User: The target is glutamate--tRNA ligase from Nitrososphaerota, possibly a single domain of it, and the binder is a 93-residue minibinder.

Target sequence: MGLTKNAHIIKILIPKQLFIDDKFNEDSLEELEAYTEPHYLQLKDGEEIQFVRFGYCRKDSQNQAIFTHK

Starting binder: SSFSRPMRISVDVRDERDAREINREFEREARRRGFPARLHAGPDSGGRPRLYLLPTDEFYNNFNPSRLSEREARRKFRELGRILRRIAERRRQ

This is the structural model for those sequences.
Amino acid sequence: MGLTKNAHIIKILIPKQLFIDDKFNEDSLEELEAYTEPHYLQLKDGEEIQFVRFGYCRKDSQNQAIFTHK
Amino acid sequence: SSFSRPMRISVDVRDERDAREINREFEREARRRGFPARLHAGPDSGGRPRLYLLPTDEFYNNFNPSRLSEREARRKFRELGRILRRIAERRRQ
């Protein structure tokens, strides 16, 4: 993810297991903010994109992506 | 183009036991419908735990690319969201 003029800020959601060793994980949805490139805005909802040095995400909306894997 | 609204559906939970029961019932219903889906937990802005349904990789792997269009996948997601809310509502009263 890079910083550019007129960069768009999105939320990246990182889903994790709800139960770890049968214990409830109240932090099984991590959130972070990121700046996106203009290309992100052109993606259709559901499309996958690689954020360099972070991993692969799937676009959920213009303001949110879901982390899938490294 | 205009901003899309994110697809995120959530319900309040009272405690871990409530979360476990809601999750068990939800996963069972999702599986019965052919749409395995998982819930995740995070605080609301008030710090109270909530369960979230998200369009995760698991969800998309069951529908895309060869099975359903994005529109159809989002419709099924909303159906799962209604189920989740119904389960949670029954447990409140």
């Amino acid at each position: 993810m890079g910083l550019t003029k007129n960069a768009h800020i999105i939320k990246i959601l990182i889903p994790k297991q709800l139960f770890i060793d049968d214990k409830f994980n109240e932090d099984s949805l991590e959130e972070l903010e990121a700046y996106t490139e203009p290309h992100y805005l052109q993606l259709k909802d559901g499309e996958e994109i690689q954020f360099v040095r972070f991993g692969y995400c799937r676009k959920d909306s213009q303001n949110q992506a879901i982390f899938t894997h490294k | 183009s205009s901003f899309s609204r994110p697809m995120r559906i959530s319900v309040d939970v009272r405690d871990e036991r409530d979360a476990r029961e809601i999750n068990r019932e939800f996963e069972r219903e999702a599986r019965r419908r052919g749409f395995p889906a998982r819930l995740h937990a995070g605080p609301d802005s008030g710090g109270r735990p909530r369960l979230y349904l998200l369009p995760t990789d698991e969800f998309y792997n069951n529908f895309n690319p060869s099975r359903l269009s994005e529109r159809e996948a989002r419709r099924k997601f909303r159906e799962l969201g209604r189920i989740l809310r119904r389960i949670a509502e029954r447990r409140r009263q």

What does the site look like?

Expert: The structures and outcomes here are all computed, and none has been checked by experiment. The target offers a hydrophobic loop carrying Leu18, Phe19 and Phe24, a stretch of backbone at Ser28 and Leu29 available for hydrogen bonding, and nonpolar strand residues at Leu13 and Pro15. It also has a charged region formed by Asp45, Glu48, Arg58 and Asp60.

User: The first trial combines F3M, A41E and L54F. How does it fare?

Expert: It ranks far lower than the start. Originally, binder Phe3 rests on target His8 and Gln62, and binder Leu54 on target Leu13 and Leu29. Ala41, in the binder's second strand, sits against target Phe24 and Glu26 while its backbone pairs with Ser28 and Leu29. The variant cannot be placed reliably. Glutamate may crowd that pairing, but the three mutations cannot be judged separately.

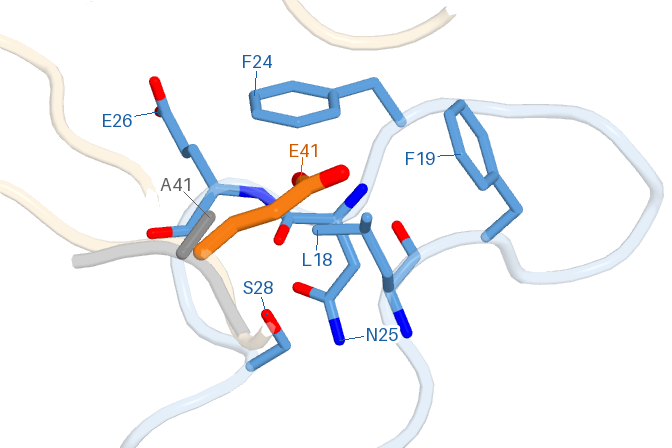
A41E laid onto the earlier pose, with the old side chain gray, the new one orange, and target residues including Phe24, Glu26 and Ser28 blue. Dashes in these pictures mark polar contacts in a single prediction; only those that persist from model to model count as bonds in the text.

User: What about L51R, in the third strand?

Expert: It comes out far behind in the prediction. Binder Leu51 lies against target Leu18, and with arginine no dependable complex emerges. A long, charged side chain probably suits this hydrophobic loop poorly.

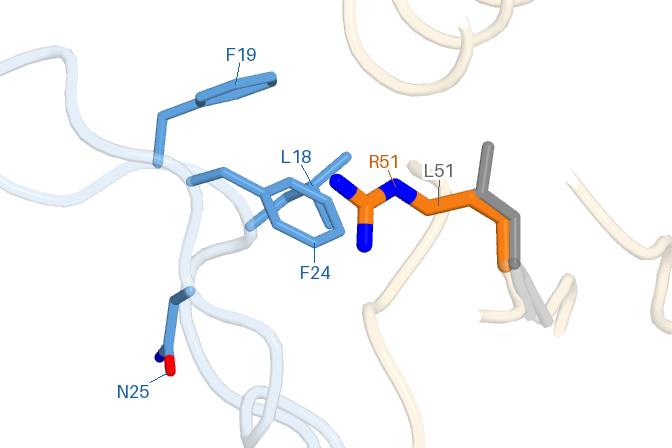
L51R overlaid on the earlier pose, near target Leu18, Phe19 and Phe24.

User: And L54V, in the loop after that strand?

Expert: This ranks higher and becomes the current lead. Leucine touches target Leu13 and Leu29, whereas valine keeps only Leu29, and binder Phe3 loses target Gln62. However, binder His40 gains a hydrogen bond to the backbone of target Ser28, and binder Gly42 pairs its backbone with target Glu26. The shorter side chain may let the second strand settle closer.

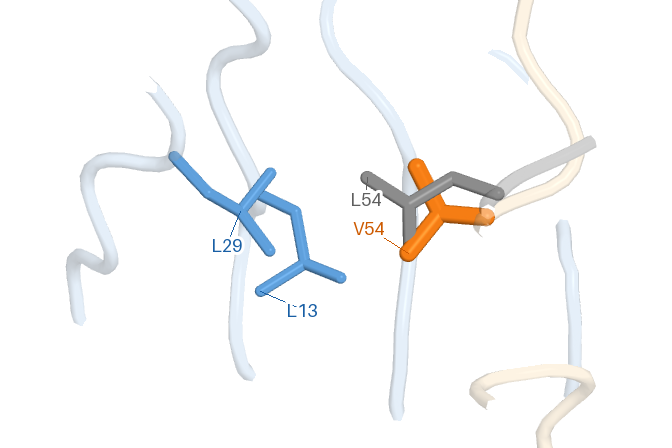
L54V with target Leu13 and Leu29.

User: What does L39F do in the second strand?

Expert: It is expected to hurt a great deal. Binder Leu39 only grazes target Leu18, yet the phenylalanine variant has no trustworthy placement. So faint a contact does not explain the result.

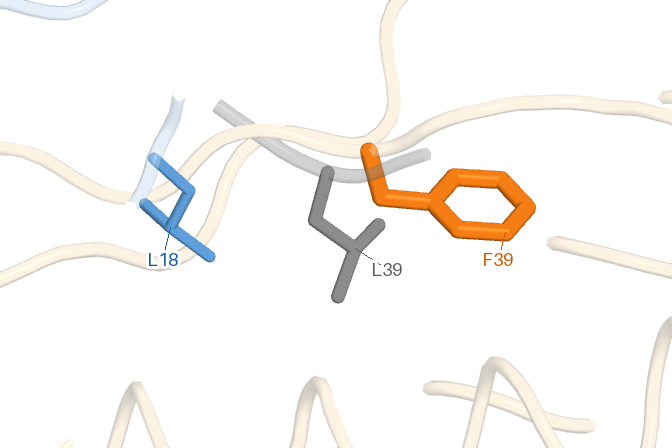
L39F placed on the earlier pose, beside target Leu18.

User: How does H40A, next door, turn out?

Expert: The modelled interaction gets stronger, so H40A joins L54V in the current lead. Histidine touches target Pro15, Ser28 and Leu29 and hydrogen-bonds to the backbones of Lys16 and Ser28. Alanine keeps just the packing on Ser28 and Leu29, but its neighbours step in: binder Arg38 bonds to the target's Lys16 backbone, binder Val54 reaches target Pro15, and binder Asn23 meets target Phe19. Binder Ser4 and Pro6 lose contacts. Removing the ring seems to allow a better overall fit, even at the cost of its hydrogen bonds.

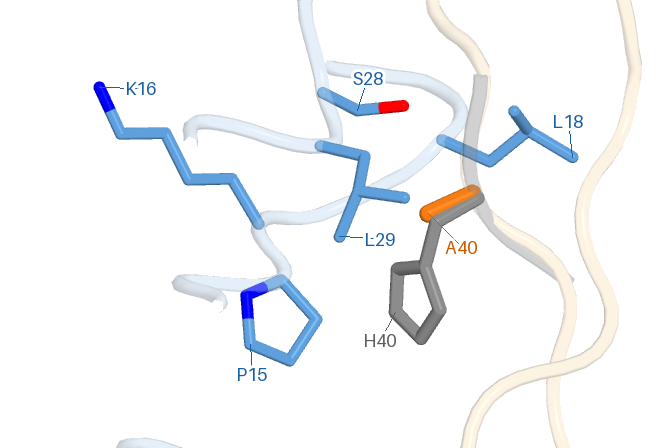
H40A among target Pro15, Lys16, Ser28 and Leu29.

User: What happens with L39A?

Expert: The design ranks far below the current lead. Leucine's slight touch on target Leu18 gives way to a complex too uncertain to interpret. Since both a larger and a smaller side chain fare badly, Leu39 may be supporting the binder's own fold.

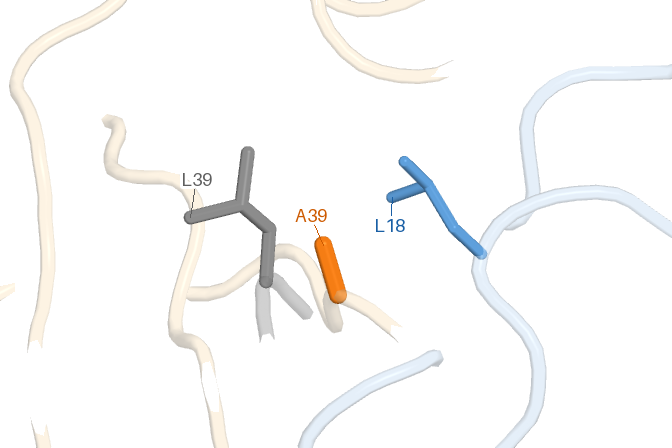
L39A next to target Leu18.

User: And Y60S, in the second helix?

Expert: The modelled interaction gets much weaker. In the current lead, binder Tyr60 lies across target Gly46, Arg58, Asp60 and Ile66 and hydrogen-bonds to Asp60. The serine variant finds no convincing pose. Serine retains a hydroxyl, but presumably lacks the reach and broad ring surface needed here.

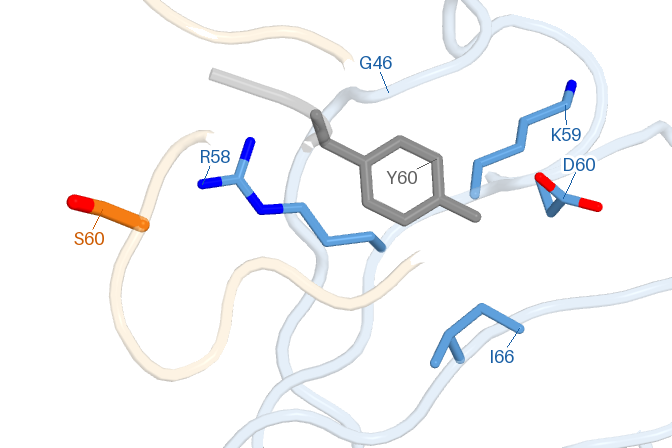
Y60S superimposed on the earlier pose, with target Gly46, Arg58, Asp60 and Ile66.

User: How do V54I, P55E and N61A do together?

Expert: They come out far behind in the prediction. Beforehand, binder loop residues Val54 and Pro55 respectively rest on target Pro15 and brush Ile66, while Asn61 in the second helix hydrogen-bonds to target Arg58. The new arrangement is unclear. Extra bulk, loss of proline's rigidity or the missing hydrogen bond could each contribute.

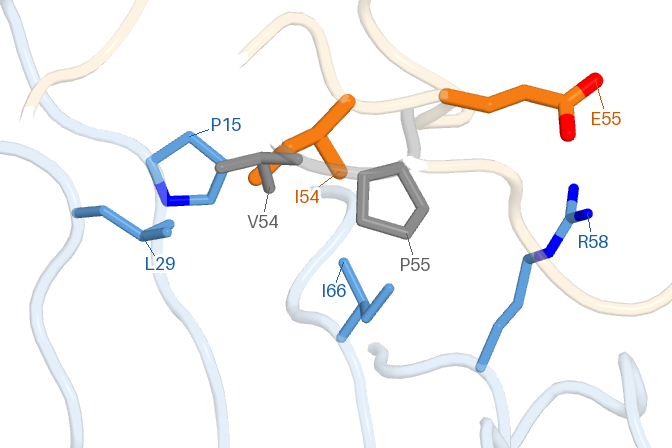
V54I and P55E with target Pro15, Leu29, Arg58 and Ile66.

User: What about E16K, F63A and R74K, one in each helix?

Expert: That set ranks much lower. Binder Lys16 still touches target Phe24, as glutamate does, but Ala63 gives up phenylalanine's packing on target Asp45 and Gly46. Binder Lys74 keeps the salt bridge to target Asp45 while losing arginine's salt bridge and backbone hydrogen bond to Asp60. Binder Tyr60 and Asn61 also shed contacts. This suggests a looser hold on the charged region, though no single mutation can be blamed.

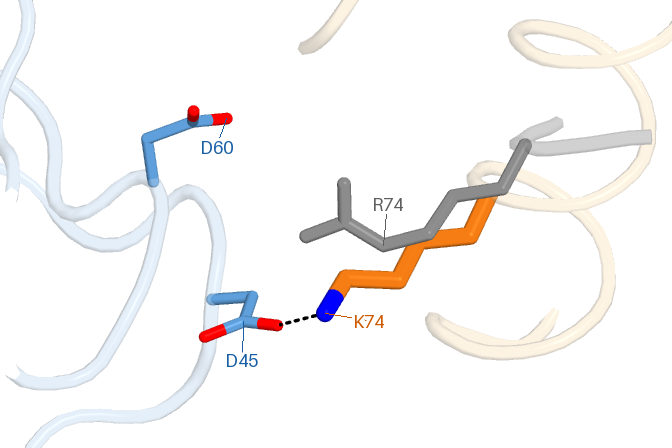
R74K beside target Asp45 and Asp60.

User: What is the effect of D57R, in the second helix?

Expert: It is expected to hurt. Binder Asp57 forms a salt bridge with target Arg58 and touches Thr68, although it sits near the like-charged Glu48. Arginine lies against target Thr68 and His69 but forfeits the bridge, and the one between binder Arg74 and target Asp60 goes too. Pairing with Arg58 apparently matters more than escaping Glu48.

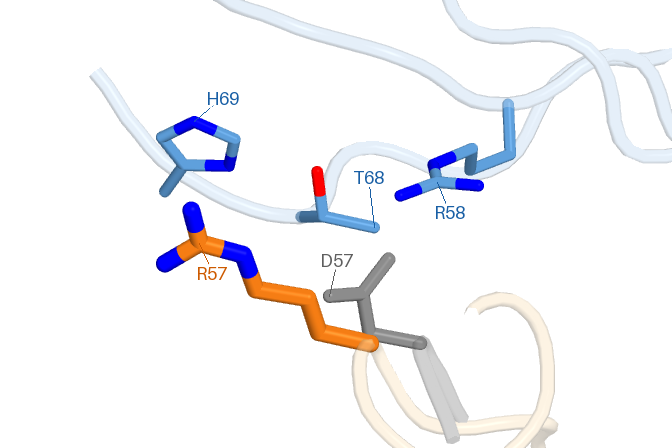
D57R with target Arg58, Thr68 and His69.

User: And A41F?

Expert: This falls far behind the current lead in the prediction, with no reliable docking arrangement. Alanine fits against target Phe24 and Glu26 just where its backbone bonds to Ser28 and Leu29. A bulky ring would probably push those backbones apart, which is also consistent with the earlier trial containing A41E.

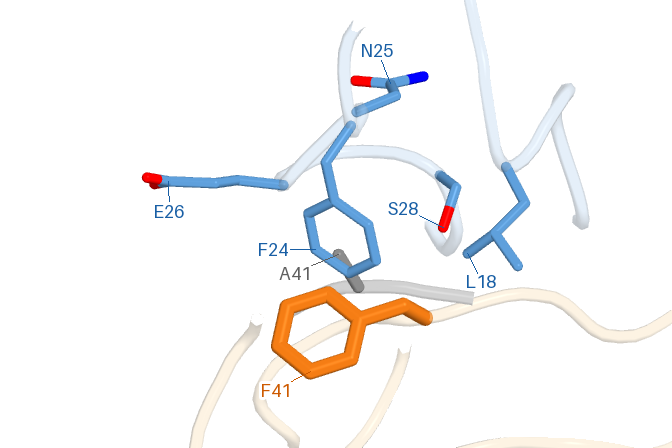
A41F near target Phe24, Glu26 and Ser28.

User: How does L39S compare?

Expert: It ranks far lower, and the binder's position is unresolved. Leucine's marginal contact with target Leu18 again offers little explanation. Taken with phenylalanine and alanine, serine suggests that the binder needs leucine's particular size and shape here.

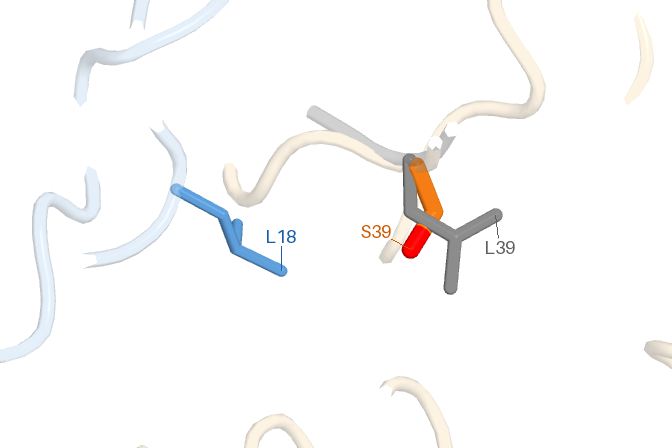
L39S mapped onto the earlier pose, with target Leu18.

User: What comes of M7L, R8K and E16D?

Expert: They come out ahead in the prediction, and all three enter the current lead. In the binder's opening loop, Met7 has no consistent contact by this stage, whereas Leu7 packs against target Leu13. Binder Arg8 bridges to target Glu31 but lies near the positive Lys11, and Lys8 steadily engages neither. In the first helix, Asp16 preserves the contact with target Phe24.

Binder Pro6 also gains packing on target Leu13 and a backbone hydrogen bond to Gln64, while binder Tyr60, Glu70 and Arg74 lose some contact. Better coverage of Leu13 is a plausible reason, but no mutation is isolated.

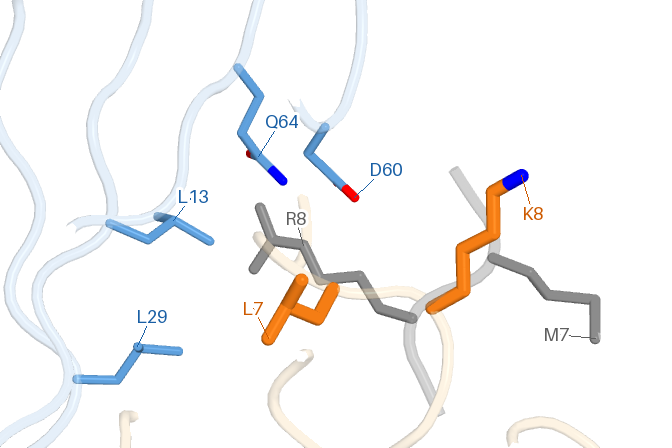
M7L and R8K, with the old binder laid onto the new pose, near target Leu13, Leu29, Asp60 and Gln64.

User: What about A19S, R20Q and L39F?

Expert: The modelled interaction becomes far weaker, leaving no credible pose. In the current lead's first helix, Ala19 touches target Phe24, while Arg20 lies on target Phe19 and holds Asp22 through a salt bridge and a hydrogen bond to its backbone. Glutamine cannot supply that charge. However, L39F is already damaging alone, so the cost of the other two is unknown.

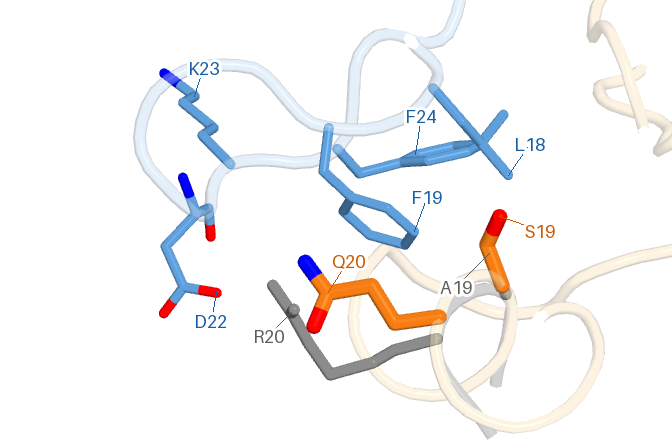
R20Q and A19S set onto the earlier pose, with target Phe19, Asp22 and Phe24.

User: How does V54R fare?

Expert: It is expected to hurt badly. Binder Val54 rests on target Pro15, and the arginine variant cannot be positioned with confidence. Given that valine also outranks leucine, this nonpolar spot appears to prefer a compact hydrophobic residue.

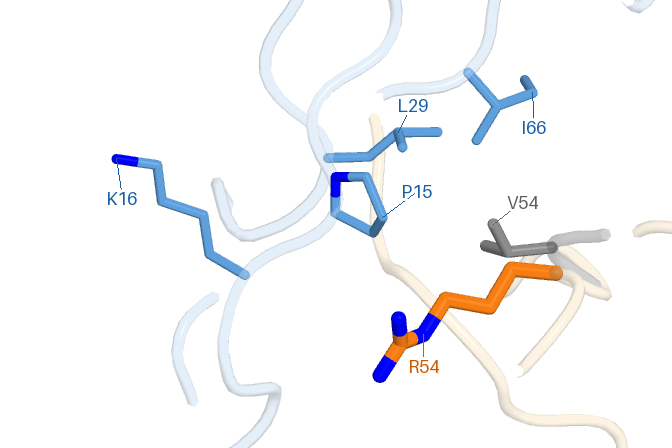
V54R overlaid on the earlier pose, among target Pro15, Lys16, Leu29 and Ile66.

User: And A19V, G42N and D57E?

Expert: The combination ranks far lower. Binder Val19 adds target Leu18 and Phe19 to alanine's contact with Phe24. Binder Asn42 hydrogen-bonds to the backbone of target Leu29, where glycine merely skims Glu26. Binder Glu57 keeps the salt bridge to target Arg58 and remains near Glu48. Elsewhere, though, binder Pro6 loses target Leu13 and Gln64, and binder Leu51 loses target Phe24. The larger side chains may gain local contacts while shifting the rest of the binder.

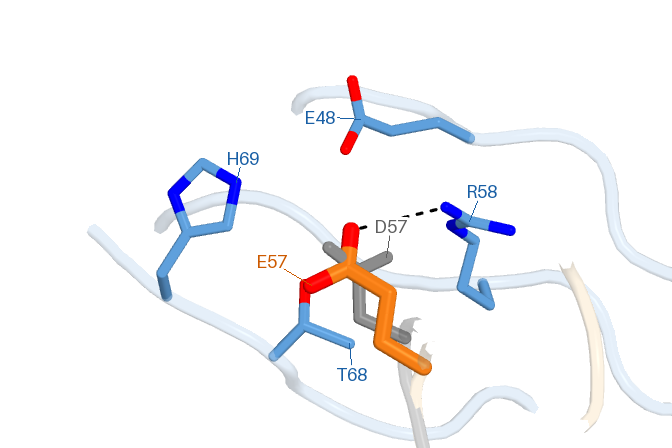
D57E with target Glu48, Arg58, Thr68 and His69.

User: Which design is best overall?

Expert: The one carrying M7L, R8K, E16D, H40A and L54V. It ranks far higher than the start, and its interface is predicted with confidence.

Final binder: SSFSRPLKISVDVRDDRDAREINREFEREARRRGFPARLAAGPDSGGRPRLYLVPTDEFYNNFNPSRLSEREARRKFRELGRILRRIAERRRQ

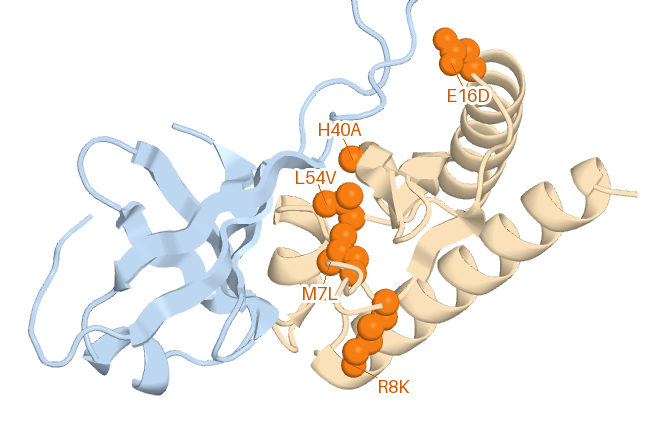
The whole final complex, with the target pale blue, the binder pale orange and side chains that differ from the start as orange spheres.

User: So what does this target want from a binder?

Expert: The predictions favor small residues at binder positions 40 and 41, where the strand meets target Ser28 and Leu29, and a compact hydrophobic residue at 54 against target Pro15. The target's Leu18, Phe19 and Phe24 are covered by hydrophobic Leu51 and by binder Asp16, Ala19, Arg20 and Asn23, with Arg20 also pairing with target Asp22. Nonpolar Pro6 and Leu7 of the binder cover target Leu13, though their individual value is untested.

At the charged region, the favored binder has aromatic Tyr60 and Phe63, acidic Asp57 and polar Asn61 facing target Arg58, and basic Arg74 facing target Asp45. Of these, single mutations support Tyr60 and Asp57.

The predictions argue against arginine at binder positions 51, 54 or 57, bulk at 41, shrinking Tyr60, and replacing Leu39, which seems to matter despite scarcely meeting the target.